Researcher: The target is a pyrroline-5-carboxylate reductase catalytic N-terminal domain-containing protein from Hyphomicrobiales: MNYAIIGFGAIGQALARAFARNNIQVSVAARRPLEAIAPLAKAIGPTVTASSPQDALKAQTVILAIPFSEIAGLASTTNWNRKTVIDATNAIDFPDFTPSDLGGKFSSSIVQETLSGAQVVKAFNTIPAAILAQSPEEDGGRRVAFLSGDNPDARKDVSALIDDLGFAPMDLGSLQDGAPQQCFHPLWAKNLILKG

The starting binder is a nanobody: DVQLVESGGGLVQAGGSLRLSCAASGFTFDDYVMYWGRQAPGKGREWVSGIASSGFVKAYAKSVKGRFTISRDNAKNTLYLQMNNLKPEDTALYYCARMEGYSSRELYWGQGTQVTVSS

The two are predicted to dock like this:
């Protein structure tokens, strides 16, 4: 498997639907047992395969669709060196809907420090699950999906995936240059359509 | 300067409805997450609802979910709160708020508009 989604809540299922809609193979794994998620994966489409976390983490590109607070628990689960990791998470405190206190750091910088050696690309974090699950084609154009990361080759690979999923990729550069993509920053939750 | 001016408060009977408005100026309104908060007599200020800059993501306190609807009109720099099925416990001074910065938990607050719900 080239792609895996870790987490099968609203965002994880929305991403799995995007893969299925485009006939792209993806493994999905969650904390729930394989037996609990396999029927849901099958209902989404034939290219979506439920697997164990161990097997899913063998993928070259891993999408994190779990709560940001749970990412630390993944540090020792595999060798992250040179894996492409898509950070679809947002560091939001509930119920009051405020940014988590990260000591002035970006959430994806923390992910990159935690998952030592991973080539982290922040992507898909700006789109609500319900919209992410729908076709990105709208009004004769394609919905924009932003990406940022410190490794240019990882950004190219993720940009290609975004394009393959039917979104219009918009590469913001480094994690620092991608600051507007962070939760509550100006590009977060924007619904932009690229026409032409 | 940042200015947030609330309006639309008043006296309403229980079960009634009100629509609050917040006129914003002095900043790029559609770059910011916006909030409503309230302060009942003798209590601290409590968070009521939040809305992302585009209006697509909304959040509500448990006590108002299903009764209140937050919305925004970015062309008019205006935030709204539609309050339905009002209860006496909704009686409070209602404020709109903006984050001080994009990662700050500190807020700029308006002066507030009074909502009084009679039984």

Numbering sequentially along each chain, rather than by an antibody scheme, where do they meet?

Modeller: Mostly on target loops. One runs from Asp93 to Ser100, with acidic residues beside Phe97. Another includes Phe184, His185, Pro186, Trp188 and Lys190, and Pro128 lies nearby. The nanobody meets them with all three CDRs and framework Trp47. These structures and binding effects are model predictions, so experiments might show something different.

Researcher: What happens with V57F in CDR2 and Y102Q in CDR3?

Modeller: The pair is predicted to be very damaging. Originally, binder Val57 rests against target Phe97 and Pro128, and binder Tyr102 against target His185 and Pro186. The variant cannot be placed reliably, so contacts don't reveal which replacement is responsible. The start remains the current lead.

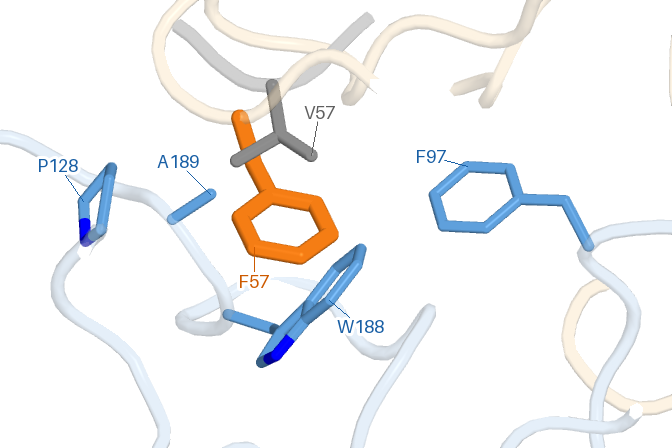
V57F near target Phe97, Pro128 and Trp188, with the old side chain gray, the new one orange and target residues blue. The close-ups each come from a single predicted structure, whose polar contacts are dashed; the description keeps to bonds found in a majority of the models.

Researcher: And R105K with L107M, both in CDR3?

Modeller: This variant ranks higher and becomes the current lead. Like arginine, Lys105 forms salt bridges with target Asp93 and Asp96 and hydrogen bonds to Thr98 and the Pro99 backbone. Met107 grazes target Thr98, whereas leucine had no lasting contact. Binder Asp31 also gains a salt bridge to target Lys190, and binder Tyr102 reaches target Phe184. Neither replacement can be credited alone.

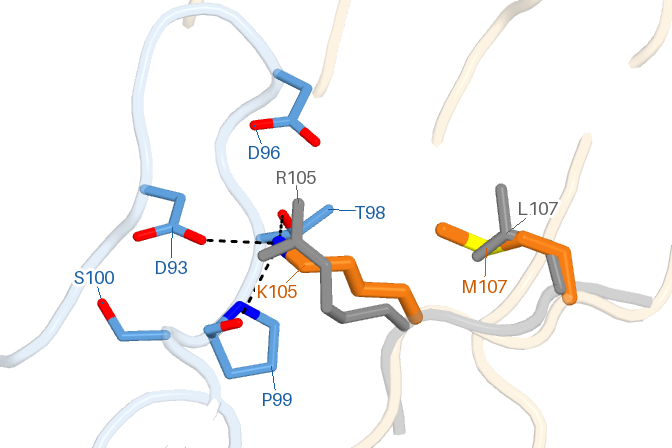
R105K and L107M beside target Asp93, Asp96, Thr98 and Pro99.

Researcher: How about D31F in CDR1 with Y102N?

Modeller: Predicted affinity is much lower. Phe31 still touches target Pro186 and Lys190 but cannot form the salt bridge, while the shorter Asn102 loses target Pro186. Either loss could matter.

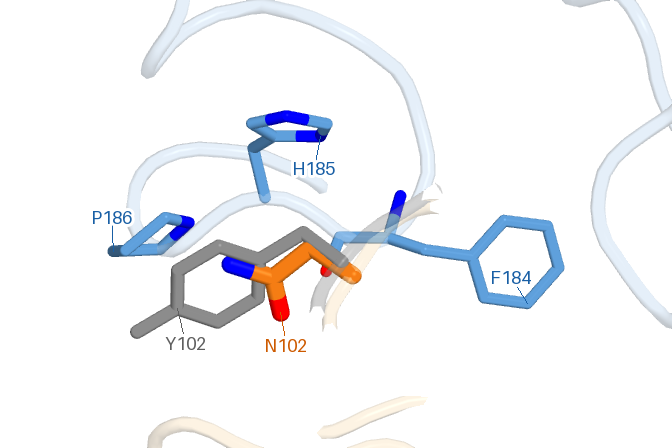
Y102N beside target Phe184, His185 and Pro186.

Researcher: What about S54Y in CDR2 with K105L?

Modeller: Together they are expected to hurt badly. In the current lead, Ser54 hydrogen bonds to the backbone of target Ala189, and Lys105 pairs with the target's aspartates, which leucine cannot do. No dependable binding arrangement emerges to show the new contacts.

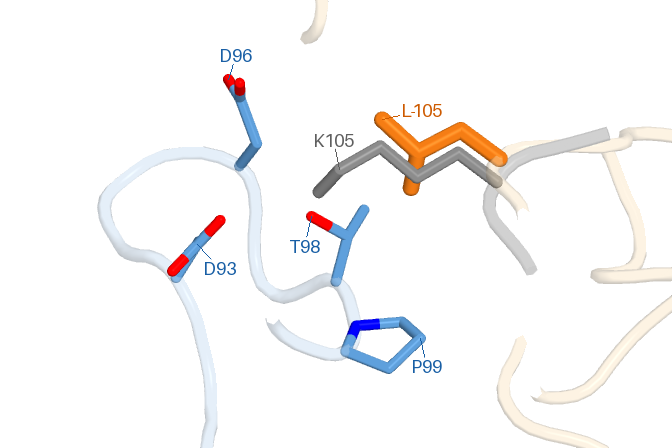
K105L beside target Asp93, Asp96, Thr98 and Pro99.

Researcher: And K105M alone?

Modeller: It ranks far lower, again with no reliable placement. Methionine is about as long and flexible as lysine, which suggests that the acidic loop needs the charged, hydrogen-bonding tip.

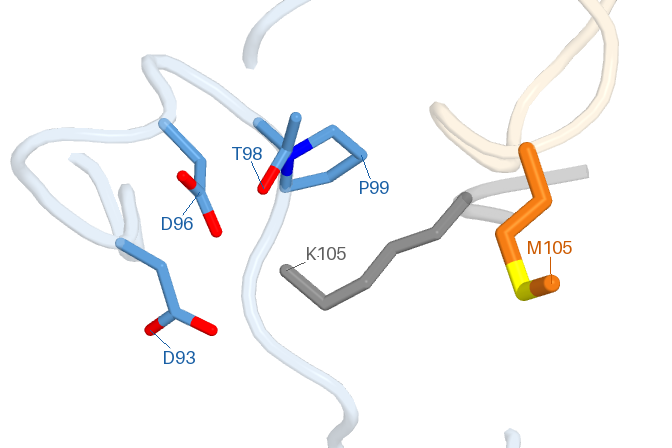
K105M near target Asp93, Asp96, Thr98 and Pro99.

Researcher: What does M99L in CDR3 do?

Modeller: It is predicted to be helpful and joins the current lead. Both side chains sit against target Pro99 and Phe184, and binder Lys105 loses its salt bridge to target Asp96, so contacts don't explain the gain. Perhaps the less flexible leucine costs less to hold in place.

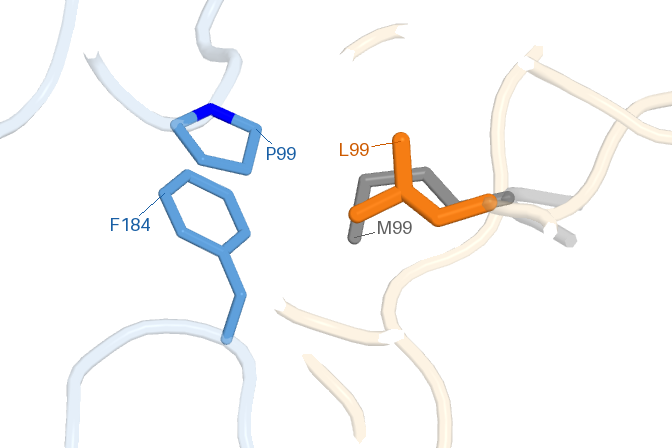
M99L beside target Pro99 and Phe184.

Researcher: How does D30T in CDR1 fare with Y102E?

Modeller: That variant is predicted to be very harmful. Binder Asp30's backbone hydrogen bond to target Lys190 gives way to a glancing contact. Glu102 keeps target Phe184 and His185, but both it and binder Asp31 lose Pro186. A carboxylate may be a poor substitute for an aromatic ring against these cyclic side chains, though the replacements aren't separated.

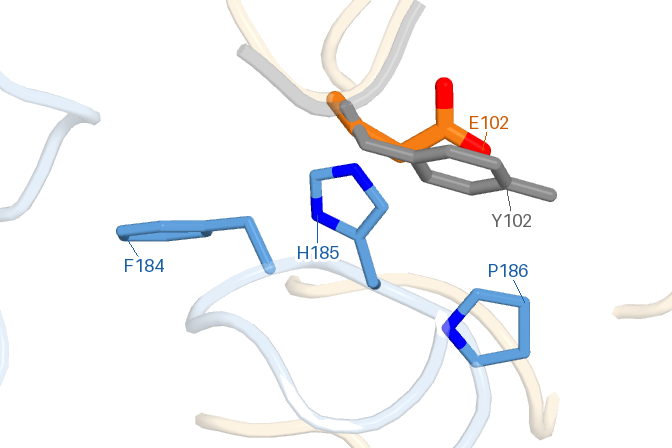
Y102E near target Phe184, His185 and Pro186.

Researcher: What about Y35S in CDR1?

Modeller: Predicted affinity is far lower. Binder Tyr35 hydrogen bonds to the backbone of target Phe97 and lies against Phe97 and Thr98. Serine makes no persistent contact, presumably because its hydroxyl cannot reach. Binder Asp30, Asp31 and Val33 also lose contacts, and gains elsewhere apparently don't compensate.

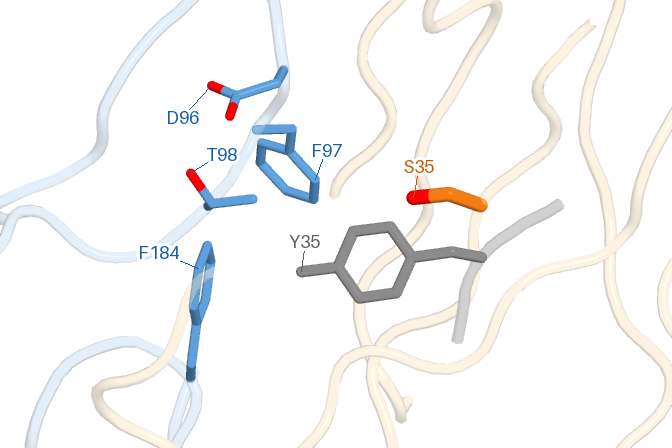
Y35S beside target Asp96, Phe97, Thr98 and Phe184.

Researcher: And S104R in CDR3?

Modeller: It is predicted to be harmless, ranking about the same, and isn't carried forward. Serine and arginine both merely brush target Pro99, suggesting a peripheral position.

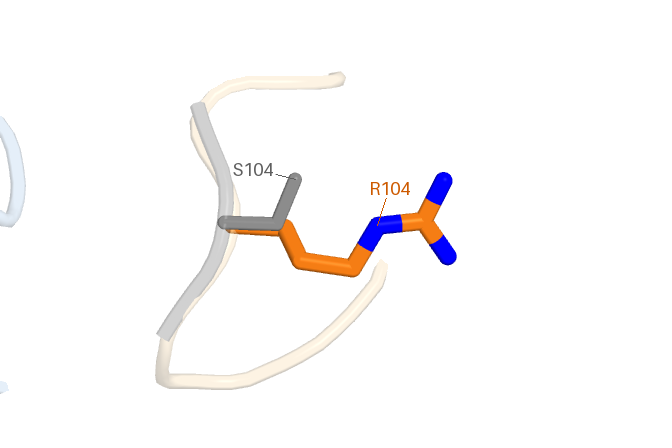
S104R, with no target residue close enough to be drawn.

Researcher: What comes of V57I with E100K in CDR3?

Modeller: They are expected to help, and both enter the current lead. Ile57 keeps valine's contacts with target Phe97 and Pro128 and, being one carbon larger, also reaches Trp188. Binder position 100 makes no consistent contact before or after. Fuller hydrophobic packing is a plausible cause, but the charge reversal might contribute too.

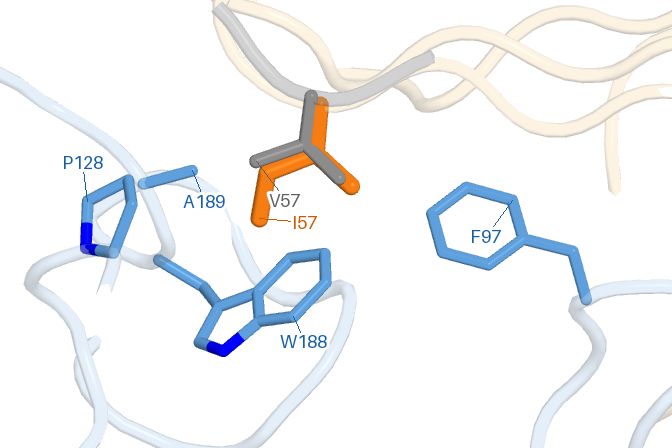
V57I beside target Phe97, Pro128 and Trp188.

Researcher: And V33I in CDR1 with S54I?

Modeller: This variant ranks much lower. Ile33 meets target Phe97, Phe184 and Trp188, as valine does. Ile54 touches target Ala189 but lacks serine's hydroxyl for bonding to its backbone. Binder Tyr35 also loses its packing against target Phe97, and binder Ile57 loses target Trp188. The missing hydrogen bond, crowding or both could be responsible.

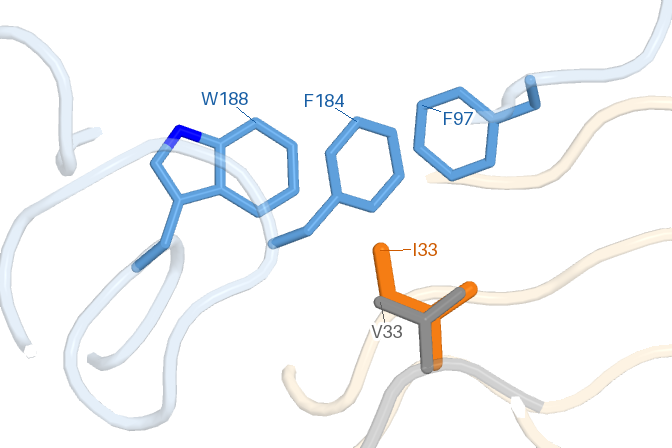
V33I near target Phe97, Phe184 and Trp188.

Researcher: How about Y35N with A59W in CDR2?

Modeller: The pair is predicted to be tolerated, ranking about level, and the current lead stays. Asn35 loses tyrosine's hydrogen bond and only skims target Phe97. Trp59 keeps alanine's contact with that residue and adds target Trp188, while binder Trp47 gains target Phe97 but loses Pro95 and its hydrogen bond to Asp96. The added aromatic bulk may offset the lost tyrosine, though no variant isolates it.

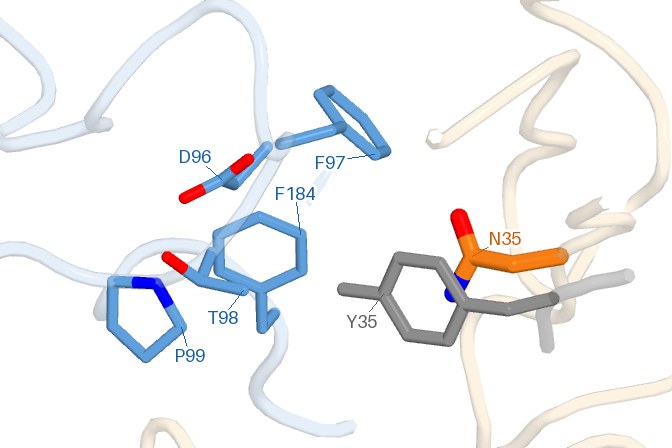
Y35N beside target Asp96, Phe97, Thr98 and Phe184.

Researcher: What about Y35P with Y102R?

Modeller: They are predicted to be severely damaging. They remove the tyrosines facing target Phe97 and the Phe184 loop, and proline may also distort the binder's backbone. Without a trustworthy model of the complex, the cause stays uncertain.

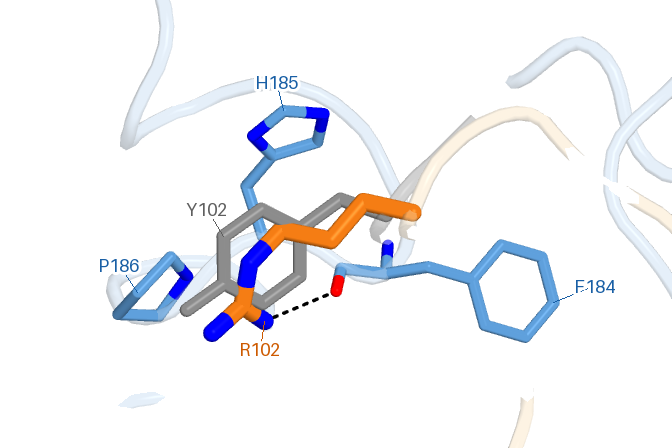
Y102R near target Phe184, His185 and Pro186.

Researcher: And K105I?

Modeller: It is expected to hurt greatly. Lysine's salt bridge to target Asp93 and hydrogen bonds to Thr98 and Pro99 disappear, leaving only faint contact with Thr98 and Pro99. As with methionine, a nonpolar side chain seems unsuited to these polar partners.

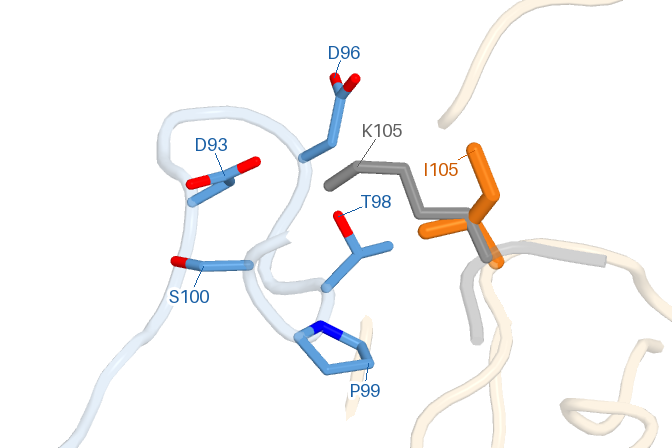
K105I beside target Asp93, Asp96, Thr98 and Pro99.

Researcher: What does F56M in CDR2 do?

Modeller: It is predicted to be advantageous and is kept. In the current lead, Phe56 leans only on target Asn191, whereas Met56 also reaches Pro128, Ala189 and Lys190. A flexible chain may follow this surface better than a rigid ring.

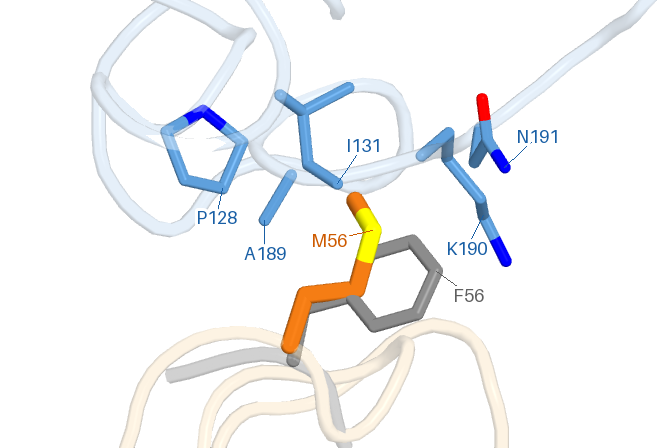
F56M near target Pro128, Ala189, Lys190 and Asn191.

Researcher: Which design ranks highest overall?

Modeller: The one carrying F56M, V57I, M99L, E100K, R105K and L107M. It ranks far higher than the start, and its interface is predicted with confidence: DVQLVESGGGLVQAGGSLRLSCAASGFTFDDYVMYWGRQAPGKGREWVSGIASSGMIKAYAKSVKGRFTISRDNAKNTLYLQMNNLKPEDTALYYCARLKGYSSKEMYWGQGTQVTVSS

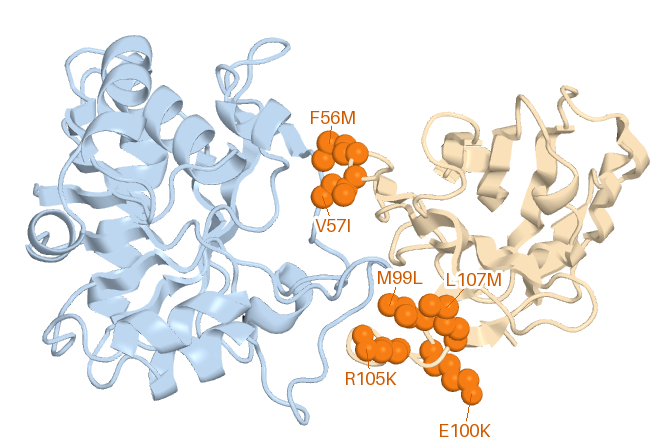
The final complex, with the target pale blue, the binder pale orange and side chains that differ from the start as orange spheres.

Researcher: So what does this target want from a binder?

Modeller: The predictions favor a positive, hydrogen-bonding side chain at binder position 105, facing target Asp93, Thr98 and Pro99. They favor medium-sized hydrophobic residues elsewhere: Leu99 against target Pro99 and Phe184, Met56 along the target's Ala189 to Asn191 stretch and, less certainly, Ile57 against target Phe97 and Trp188. Binder Tyr35 supplies both packing and a hydrogen bond at target Phe97.

On the evidence of paired replacements only, they also favor keeping the binder's aromatic Tyr102, small polar Ser54, and Asp30 and Asp31 near target Lys190. They disfavor nonpolar residues at binder position 105, and shrinking Tyr35, which is tolerated here only as asparagine alongside Trp59.